# A minibinder for a Spiroplasma pseudouridine synthase

The target is a pseudouridine synthase, or possibly one domain of it, from an unclassified Spiroplasma.

Target sequence: MKKERLQKIIAMRGYCSRRKAEQLILAGKVAVNEQIITELGFKVEVNAKITVNGELLPAEQENIYLAFNKPIGCITTSLDDPLGRKTVFDYLQDITVRIYPIGRLDYYTSGLLLLTNDGNFANLIMHPTHGINKVYEVAVKGKITFTTINNLLNGVLIDDDFLAKAVQVKLLRVNSKQQSYMLAITIQDGHNQQIRKMIKAINGKVLALKRVAVGILTLSGISEGHYRLLTNNEVKQLEIMAKKNNP

Starting minibinder: DEESVDENVSLRLVRDKDGRVIAVLVKLNLDEDDDDWGDDHPNVQEIPLNLIKDGGKLTYIQEATDKDDNESEWQVTLTRKGDKVTAKARQVK

Folding the sequences together gives this model.
């Protein structure tokens, strides 16, 4: 029978961080099999009955995987924001388990954001080793030419040392009256503000930016500010895609 | 210059200094006897050729304005074979 440190089990069950669990244990707020435990590092069976602040902590949390259509004007971090800005979690208040975003979208960037409580899945998807295709729709003001498309595909230097390349660029819409374009740009990496910096490097201005796909996942069926659960097949397909990049 | 297969749209090839085709001008034929292909023409759009894979197609929305200031949206499909491009356009708004 596997035994683990009590603070690790509390964190594994999704109640709080391991450090916060230690504070609760020391404060006498944690009971195991109805006996209060204050010893850090106390080992219990992983399926033990645990209460925190008198509330039963479920023995296991079912893994959950969300596709969220993020609106502009909210941040993706779970950390306290000193400016008190709206977060993606303000749109997910009916989710009772602790989840966290896989990667991030900027305050003014909208679109597809994944969230999960499965740390292994998150690490697999998020790691910089050969990423899953990410497709962005970007509204660009400026002249789009053969040369600027070549520069996006062959690479533009951003942040003085990162050569950022688009895997694919598609034209979706032109507004000749306003000299603006809607492009679909596919990248496989996730450098900070990469699309915005790439467009700036070709002397364009980003008017709007939306992530519309991550691997096989799209925004189909998901209204802005809403989410859906991933299917088991979608989770498996994303895992397969990420693992193909591991020799 | 290049004959379109569709009366709604006309094409002209753009070449670099070495004579290589690098883009196509796509003009929506909204107004009779309009021979203007200028950079600021509301119904002319320059499409980089490398957005169209050789042997492939590109479909996009081109917004247009006629002489009476009526706005429209047109689905344009460009088909590429080497340095040759043909076009079809249909109004969707």
């Amino acid at each position: 029978m596997k035994k683990e440190r009590l603070q690790k089990i509390i964190a594994m069950r999704g109640y709080c961080s391991r450090r916060k669990a230690e504070q609760l244990i020391l404060a006498g707020k944690v009971a195991v099999n109805e006996q209060i435990i204050t010893e850090l590092g106390f080992k219990v069976e992983v399926n033990a009955k645990i209460t925190v602040n008198g509330e039963l902590l479920p023995a296991e949390q079912e893994n959950i995987y969300l596709a969220f259509n993020k609106p502009i004007g909210c941040i993706t971090t779970s950390l306290d924001d000193p400016l008190g800005r709206k977060t993606v979690f303000d749109y997910l208040q009916d989710i009772t388990v602790r989840i966290y975003p896989i990667g991030r979208l900027d305050y003014y960037t909208s679109g597809l954001l994944l969230l999960t409580n499965d740390g292994n899945f998150a690490n697999l998807i998020m790691h910089p080793t050969h990423g899953i295709n990410k497709v962005y729709e970007v509204a660009v003001k400026g002249k789009i030419t053969f040369t600027t498309i070549n520069n996006l595909l062959n690479g533009v230097l951003i942040d003085d040392d990162f050569l950022a390349k688009a895997v694919q660029v598609k034209l979706l819409r032109v507004n000749s009256k306003q000299q603006s374009y809607m492009l679909a740009i596919t990248i496989q990496d996730g450098h900070n503000q990469q699309i915005r910096k790439m467009i700036k490097a070709i002397n364009g201005k980003v008017l709007a930016l939306k992530r519309v796909a991550v691997g096989i996942l799209t925004l189909s069926g998901i209204s802005e500010g809403h989410y859906r659960l991933l299917t088991n097949n979608e989770v498996k397909q994303l895992e397969i895609m990420a693992k193909k990049n591991n020799p | 210059d290049e004959e379109s297969v569709d009366e709604n749209v006309s094409l002209r090839l753009v070449r670099d200094k070495d004579g290589r085709v690098i883009a196509v001008l796509v003009k929506l034929n909204l107004d009779e006897d309009d021979d203007d292909w200028g950079d600021d023409h509301p119904n002319v759009q320059e499409i980089p050729l490398n957005l169209i894979k050789d042997g492939g197609k590109l479909t996009y929305i081109q917004e247009a304005t006629d002489k009476d200031d009526n706005e429209s949206e047109w689905q344009v499909t460009l088909t590429r074979k080497g340095d040759k491009v043909t076009a079809k356009a249909r109004q969707v708004k």

Every structure and binding outcome here is a computed prediction, with no experimental measurement behind it.

## 1. Y60S

Y60S leaves predicted binding about the same. Tyr60 sits on the binder's fourth strand, with its ring against Leu171, Leu172 and Val174 on a strand of the target. Serine still touches both leucines but no longer reaches Val174. Meanwhile, the binder's Gln45 gains contact with the target's Asn175 and a hydrogen bond to the backbone of its Ser176, which may offset the loss. The ring seems dispensable, but with no clear gain the starting sequence remains the working design.

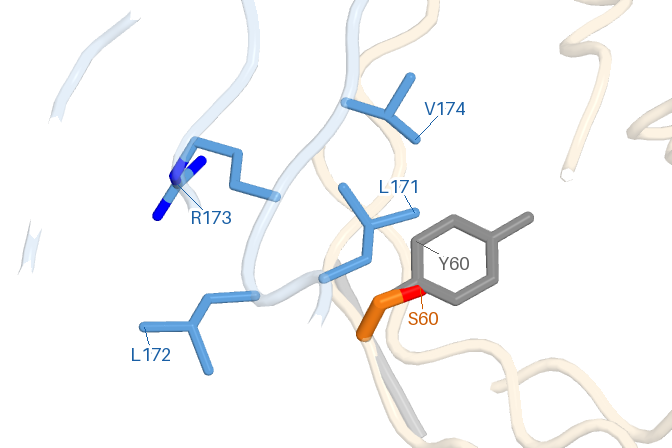
Y60S, with the old side chain in gray, the new one in orange, and target residues Leu171, Leu172, Arg173 and Val174 in blue. These views use one predicted model apiece and draw its polar contacts as dashes; the text counts only contacts that most of the models share.

## 2. I61T

I61T is predicted to weaken binding sharply. The binder's Ile61 makes backbone hydrogen bonds with the target's Leu172 and Val174, pairing the two strands as in a β-sheet, while its side chain lies against the target's Arg173. With threonine, the complex cannot be modelled reliably. Threonine keeps the β-branching and could make the same backbone bonds, so the likely loss is the nonpolar surface that isoleucine offers the arginine's aliphatic stem. Ile61 stays.

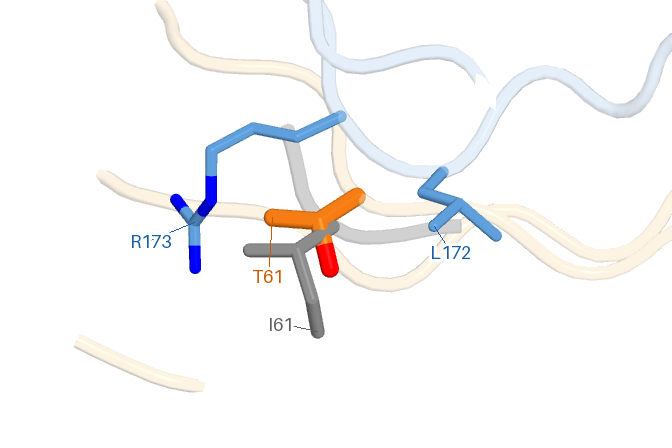
I61T beside target residues Leu172 and Arg173.

## 3. E63L

The E63L variant underperforms badly in silico. Glu63, further along the same binder strand, forms a salt bridge with the target's Arg173, pairs its backbone with Val174, and both touches and hydrogen-bonds to Asn175. Leucine has similar bulk, but its side chain offers neither charge nor hydrogen bonds. No dependable binding mode emerges, which suggests that this polar patch needs more than something to fill the space. The mutation is dropped.

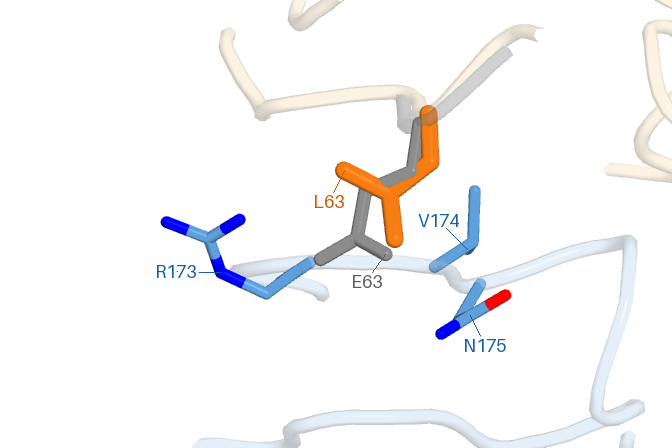
E63L, with the variant laid onto the earlier design's pose, near target residues Arg173, Val174 and Asn175.

## 4. Y60L

With Y60L, the binder is predicted to bind far more weakly. Leucine looks a reasonable partner for the target's Leu171, Leu172 and Val174, which the tyrosine contacts, yet the model no longer places the binder with confidence. Losing the ring cannot be the whole reason, since serine is tolerated here. Perhaps leucine's forked shape fits poorly, but the contacts do not settle it. The working design is unchanged.

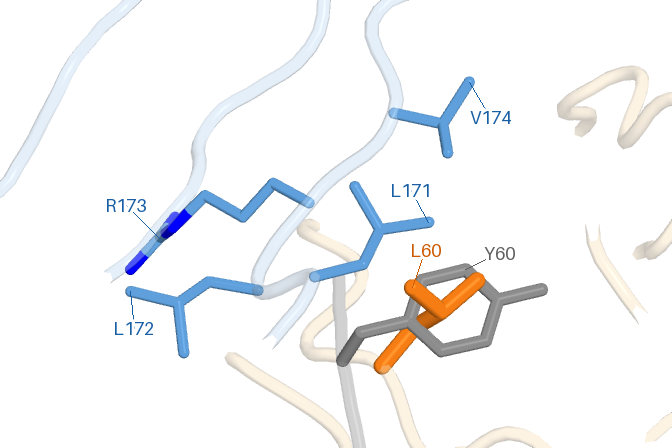
Y60L with target residues Leu171, Leu172, Arg173 and Val174.

## 5. E63H

E63H also weakens predicted binding by a wide margin. Histidine can form hydrogen bonds and might in principle replace the binder glutamate's link to the target's Asn175, but it has no negative charge for Arg173. The binder's placement again becomes uncertain. Taken with leucine, this points to the carboxylate as the valuable feature, since polarity alone does not seem enough. Glu63 is retained.

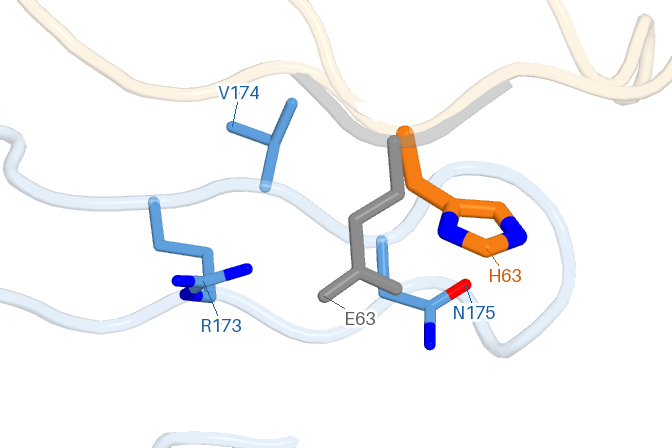
E63H, with the variant superposed on the earlier design's pose, beside target residues Arg173, Val174 and Asn175.

## 6. L11I+Y60F

L11I+Y60F outperforms the working design in silico. Position 11, on the binder's first strand, has no persistent contact with the target as either leucine or isoleucine. Phe60 keeps the tyrosine's contacts with the target's Leu171, Leu172 and Val174. Elsewhere, the binder's Glu63 now also lies against the target's Arg173, while the binder's Ile47 leaves the target's Leu171 and its Asn50 loses a hydrogen bond to the target's Asn150.

Removing a hydroxyl may suit this nonpolar patch, and a β-branched isoleucine may steady the first strand. Neither mutation is tested alone, so the credit cannot be assigned. Both go into the working design.

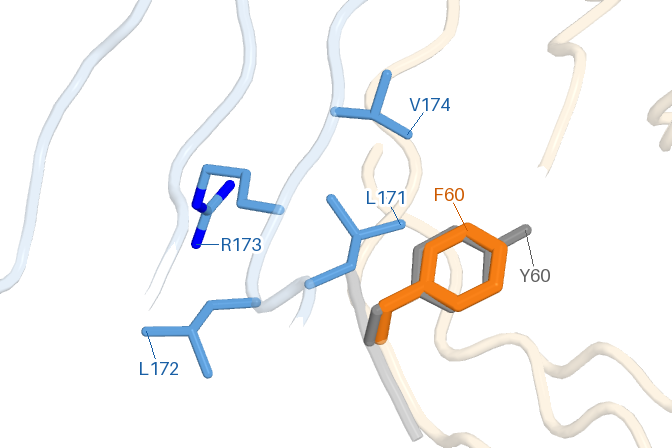
The Y60F mutation with target residues Leu171, Leu172, Arg173 and Val174.

## 7. E32P

The E32P variant is predicted to bind more weakly. Position 32 lies in a binder loop, and neither residue there engages the target consistently. The only contact change is that the binder's Ile47 returns to the target's Leu171, which does not explain a loss. Proline may constrain the loop unfavorably, or the missing negative charge may matter against a target rich in lysine and arginine. Glu32 stays.

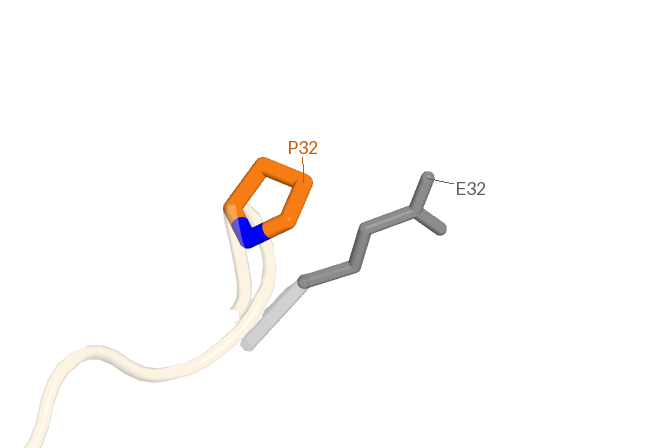
E32P, with the old binder laid onto the new pose and no target residue close enough to draw.

## 8. N50G

A large drop in predicted binding follows N50G. Asn50, in a loop after the binder's third strand, hydrogen-bonds to the backbone of the target's Phe146 and nestles against Phe146 and Ile149 in a target helix. Glycine removes the side chain and makes the loop more flexible, and the complex loses any well-defined arrangement. The asparagine probably anchors this end of the interface, away from the paired strands, and it is kept.

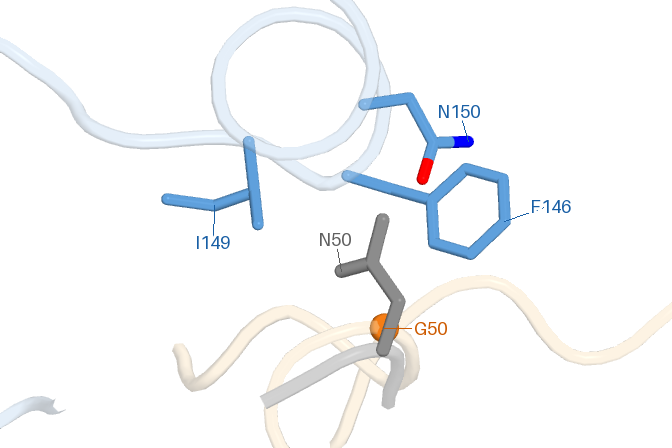
N50G next to target residues Phe146, Ile149 and Asn150.

## 9. Q75E

Q75E is predicted to strengthen binding. Position 75 is on the binder's fifth strand, and neither glutamine nor glutamate makes a lasting contact with the target. No contacts change elsewhere, so they offer no explanation. Longer-range attraction is plausible, since the mutation adds negative charge close to the binder's Glu73, which forms a salt bridge with the target's Arg173. The working design now carries L11I+Y60F+Q75E.

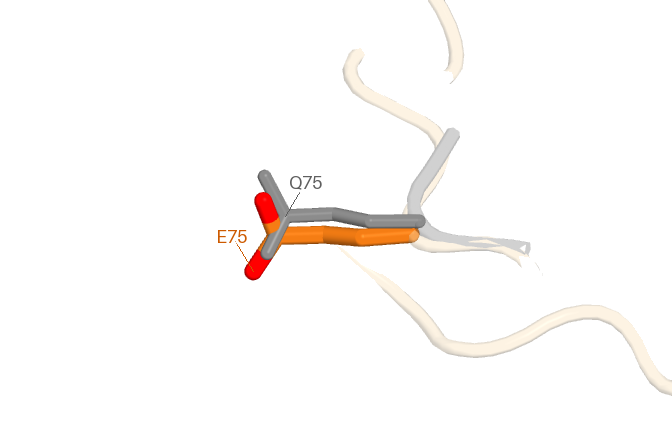
Q75E, with no target residue near enough to be shown.

## 10. H41F+E63R

In silico, H41F+E63R underperforms the working design severely. His41, in a binder loop, only grazes the target's Ser176, whereas the binder's Glu63 is closely engaged with the target's Arg173, Val174 and Asn175. The variant yields no trustworthy model of the complex. Arginine at 63 would put a positive charge where the salt bridge to Arg173 was. That is the likelier cause given the other results at this position, though Phe41 may contribute. Neither mutation is kept.

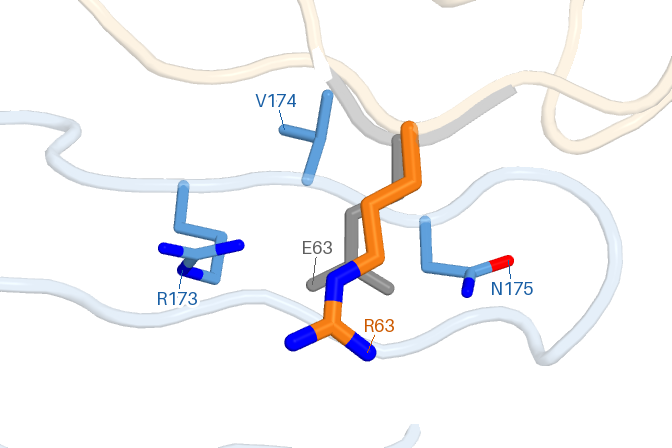
E63R, with the variant overlaid on the earlier design's pose, near target residues Arg173, Val174 and Asn175.

## 11. E46K+E73R

E46K+E73R is predicted to bind much more weakly. Glu46, on the binder's third strand, has no regular partner on the target, while Glu73 on its fifth strand joins Glu63 in pairing with the target's Arg173. After both charge reversals, the binder's position cannot be established. Repulsion between the new Arg73 and the target's Arg173 is a natural inference, but the overall shift toward positive charge could also matter, and this variant cannot separate the two. Both glutamates remain.

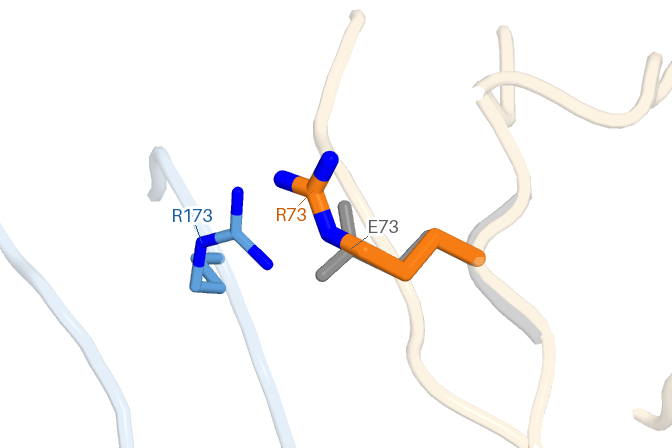
E73R, with the variant placed on the earlier design's pose, beside target residue Arg173.

## 12. A23G

Predicted binding falls steeply with A23G. Ala23, on the binder's second strand, has no sustained target contact, and glycine only brushes the target's Phe146. The surroundings rearrange, however. The binder's Ile22 loses Phe146 as its Val14 picks it up, and its Pro48 loses the target's Ile144 and Thr145. The binder's Gln45 now hydrogen-bonds to the Ile144 backbone, and its Glu46 touches Thr145.

Glycine is a poor strand former, so it may loosen the sheet that presents these side chains, with the new contacts failing to compensate. Ala23 is retained.

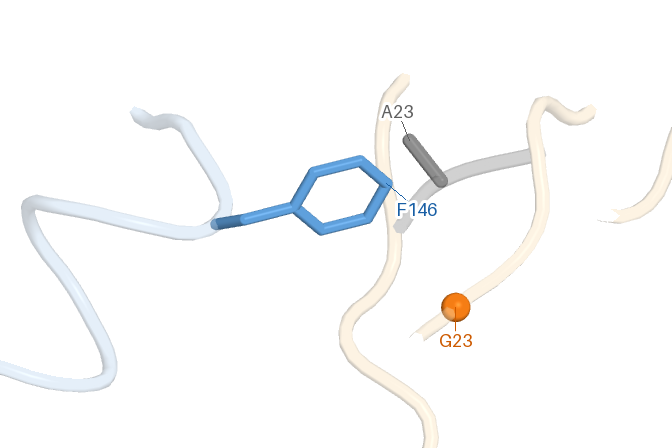
A23G near target residue Phe146.

## 13. I61R

I61R underperforms by a wide margin in silico. The binder's Arg61 preserves the backbone hydrogen bonds to the target's Leu172 and Val174 and still lies along Arg173, but this brings like charges close together. The binder's Glu63 also loses its nonpolar contact with Arg173, and its Pro48 comes away from the target's Phe146. Repulsion probably adds to the cost of giving up isoleucine's nonpolar surface, and intact strand pairing does not make up for it. The mutation is set aside.

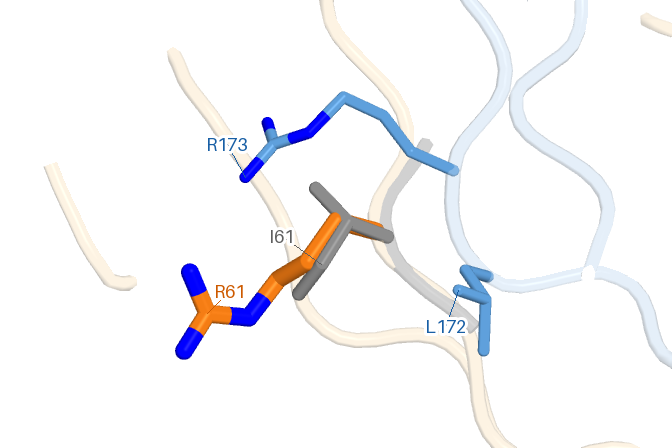
I61R alongside target residues Leu172 and Arg173.

## 14. I61P

Predicted binding is far weaker with I61P. Proline lacks the amide hydrogen that the binder's Ile61 uses in pairing with the target's Leu172 and Val174, and its ring fits poorly in a regular strand. No credible docking arrangement is found. Here the damage probably reaches the backbone pairing as well as the side-chain contact with the target's Arg173. Ile61 stays.

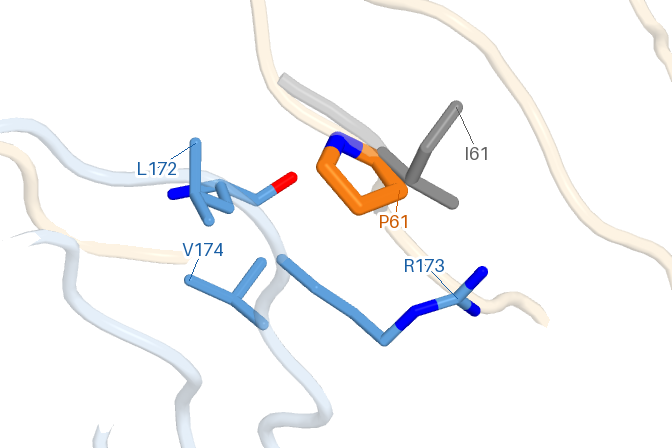
I61P, with the variant laid onto the earlier design's pose, near target residues Leu172, Arg173 and Val174.

## 15. L51W+F60Y

L51W+F60Y is predicted to weaken binding greatly. Leu51, in a binder loop, rests against the target's Ile149 and Val169. Tryptophan keeps those contacts, extends to Ile144, Leu171 and Leu183, and hydrogen-bonds to the Val169 backbone. The binder's Asn50 also regains its bond to the target's Asn150. However, the binder's Leu58 loses the target's Leu171, and the restored Tyr60 touches Leu171 and Val174 but misses Leu172.

The bulky indole may be crowding the fourth strand away from the target, although the return to tyrosine could share the blame. More contacts at one position need not make a better interface. Neither mutation is carried forward.

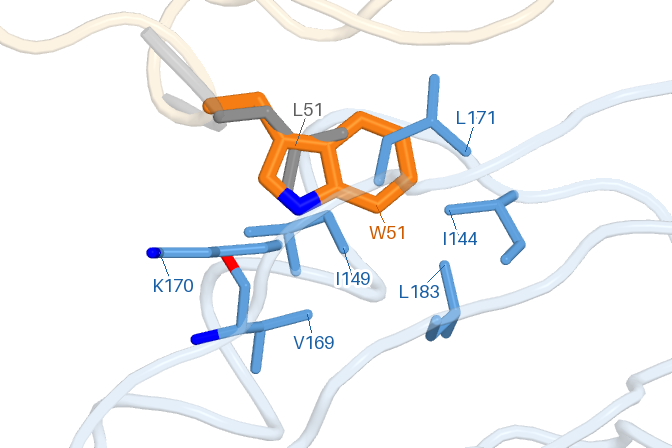
L51W among target residues Ile144, Ile149, Val169, Lys170, Leu171 and Leu183.

## The resulting design

The best design overall is L11I+Y60F+Q75E from variant 9. It is predicted to bind far more tightly than the starting minibinder, and its interface is modelled with confidence.

Final sequence: DEESVDENVSIRLVRDKDGRVIAVLVKLNLDEDDDDWGDDHPNVQEIPLNLIKDGGKLTFIQEATDKDDNESEWEVTLTRKGDKVTAKARQVK

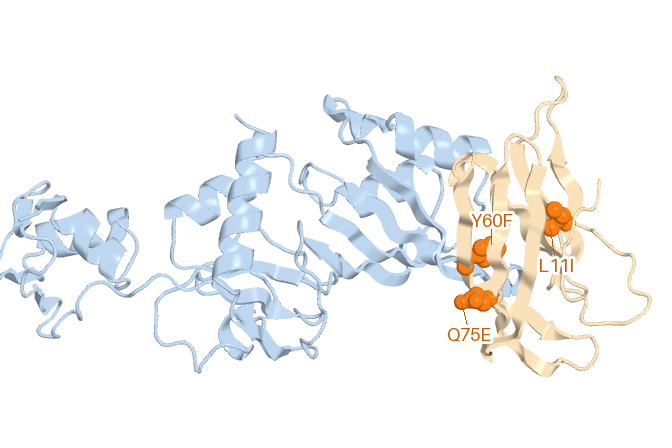
The whole final complex, with the target in pale blue, the binder in pale orange, and side chains that differ from the start as orange spheres.

## What this target wants from a binder

The predictions favor a binder strand that pairs with the target's Leu172 and Val174 through the backbones of positions 61 and 63. Around the target's Arg173, they favor a nonpolar isoleucine at binder position 61 and glutamates at 63 and, less certainly, 73. Glutamate at 75 helps without direct contact. For the target's Leu171, Leu172 and Val174, the best design uses Phe60, supported by Leu58 and Gln62. The phenylalanine's benefit is inseparable from that of Ile11, and serine is tolerated at 60 while leucine is not.

At the target's Phe146 and Ile149, the predictions favor the binder's Asn50, which combines a hydrogen bond to the target backbone with close side-chain contact. It sits among the nonpolar Ile22, Pro48 and Leu51. The binder's Val44 and Gln45 add hydrogen bonds to the target's Ser176, though they are never varied.

The predictions argue against positive charge near the target's Arg173, uncharged replacements for the binder's Glu63, threonine or proline at 61, glycine at 23 or 50, and proline at 32. Tryptophan at 51 is also disfavored, at least together with Tyr60.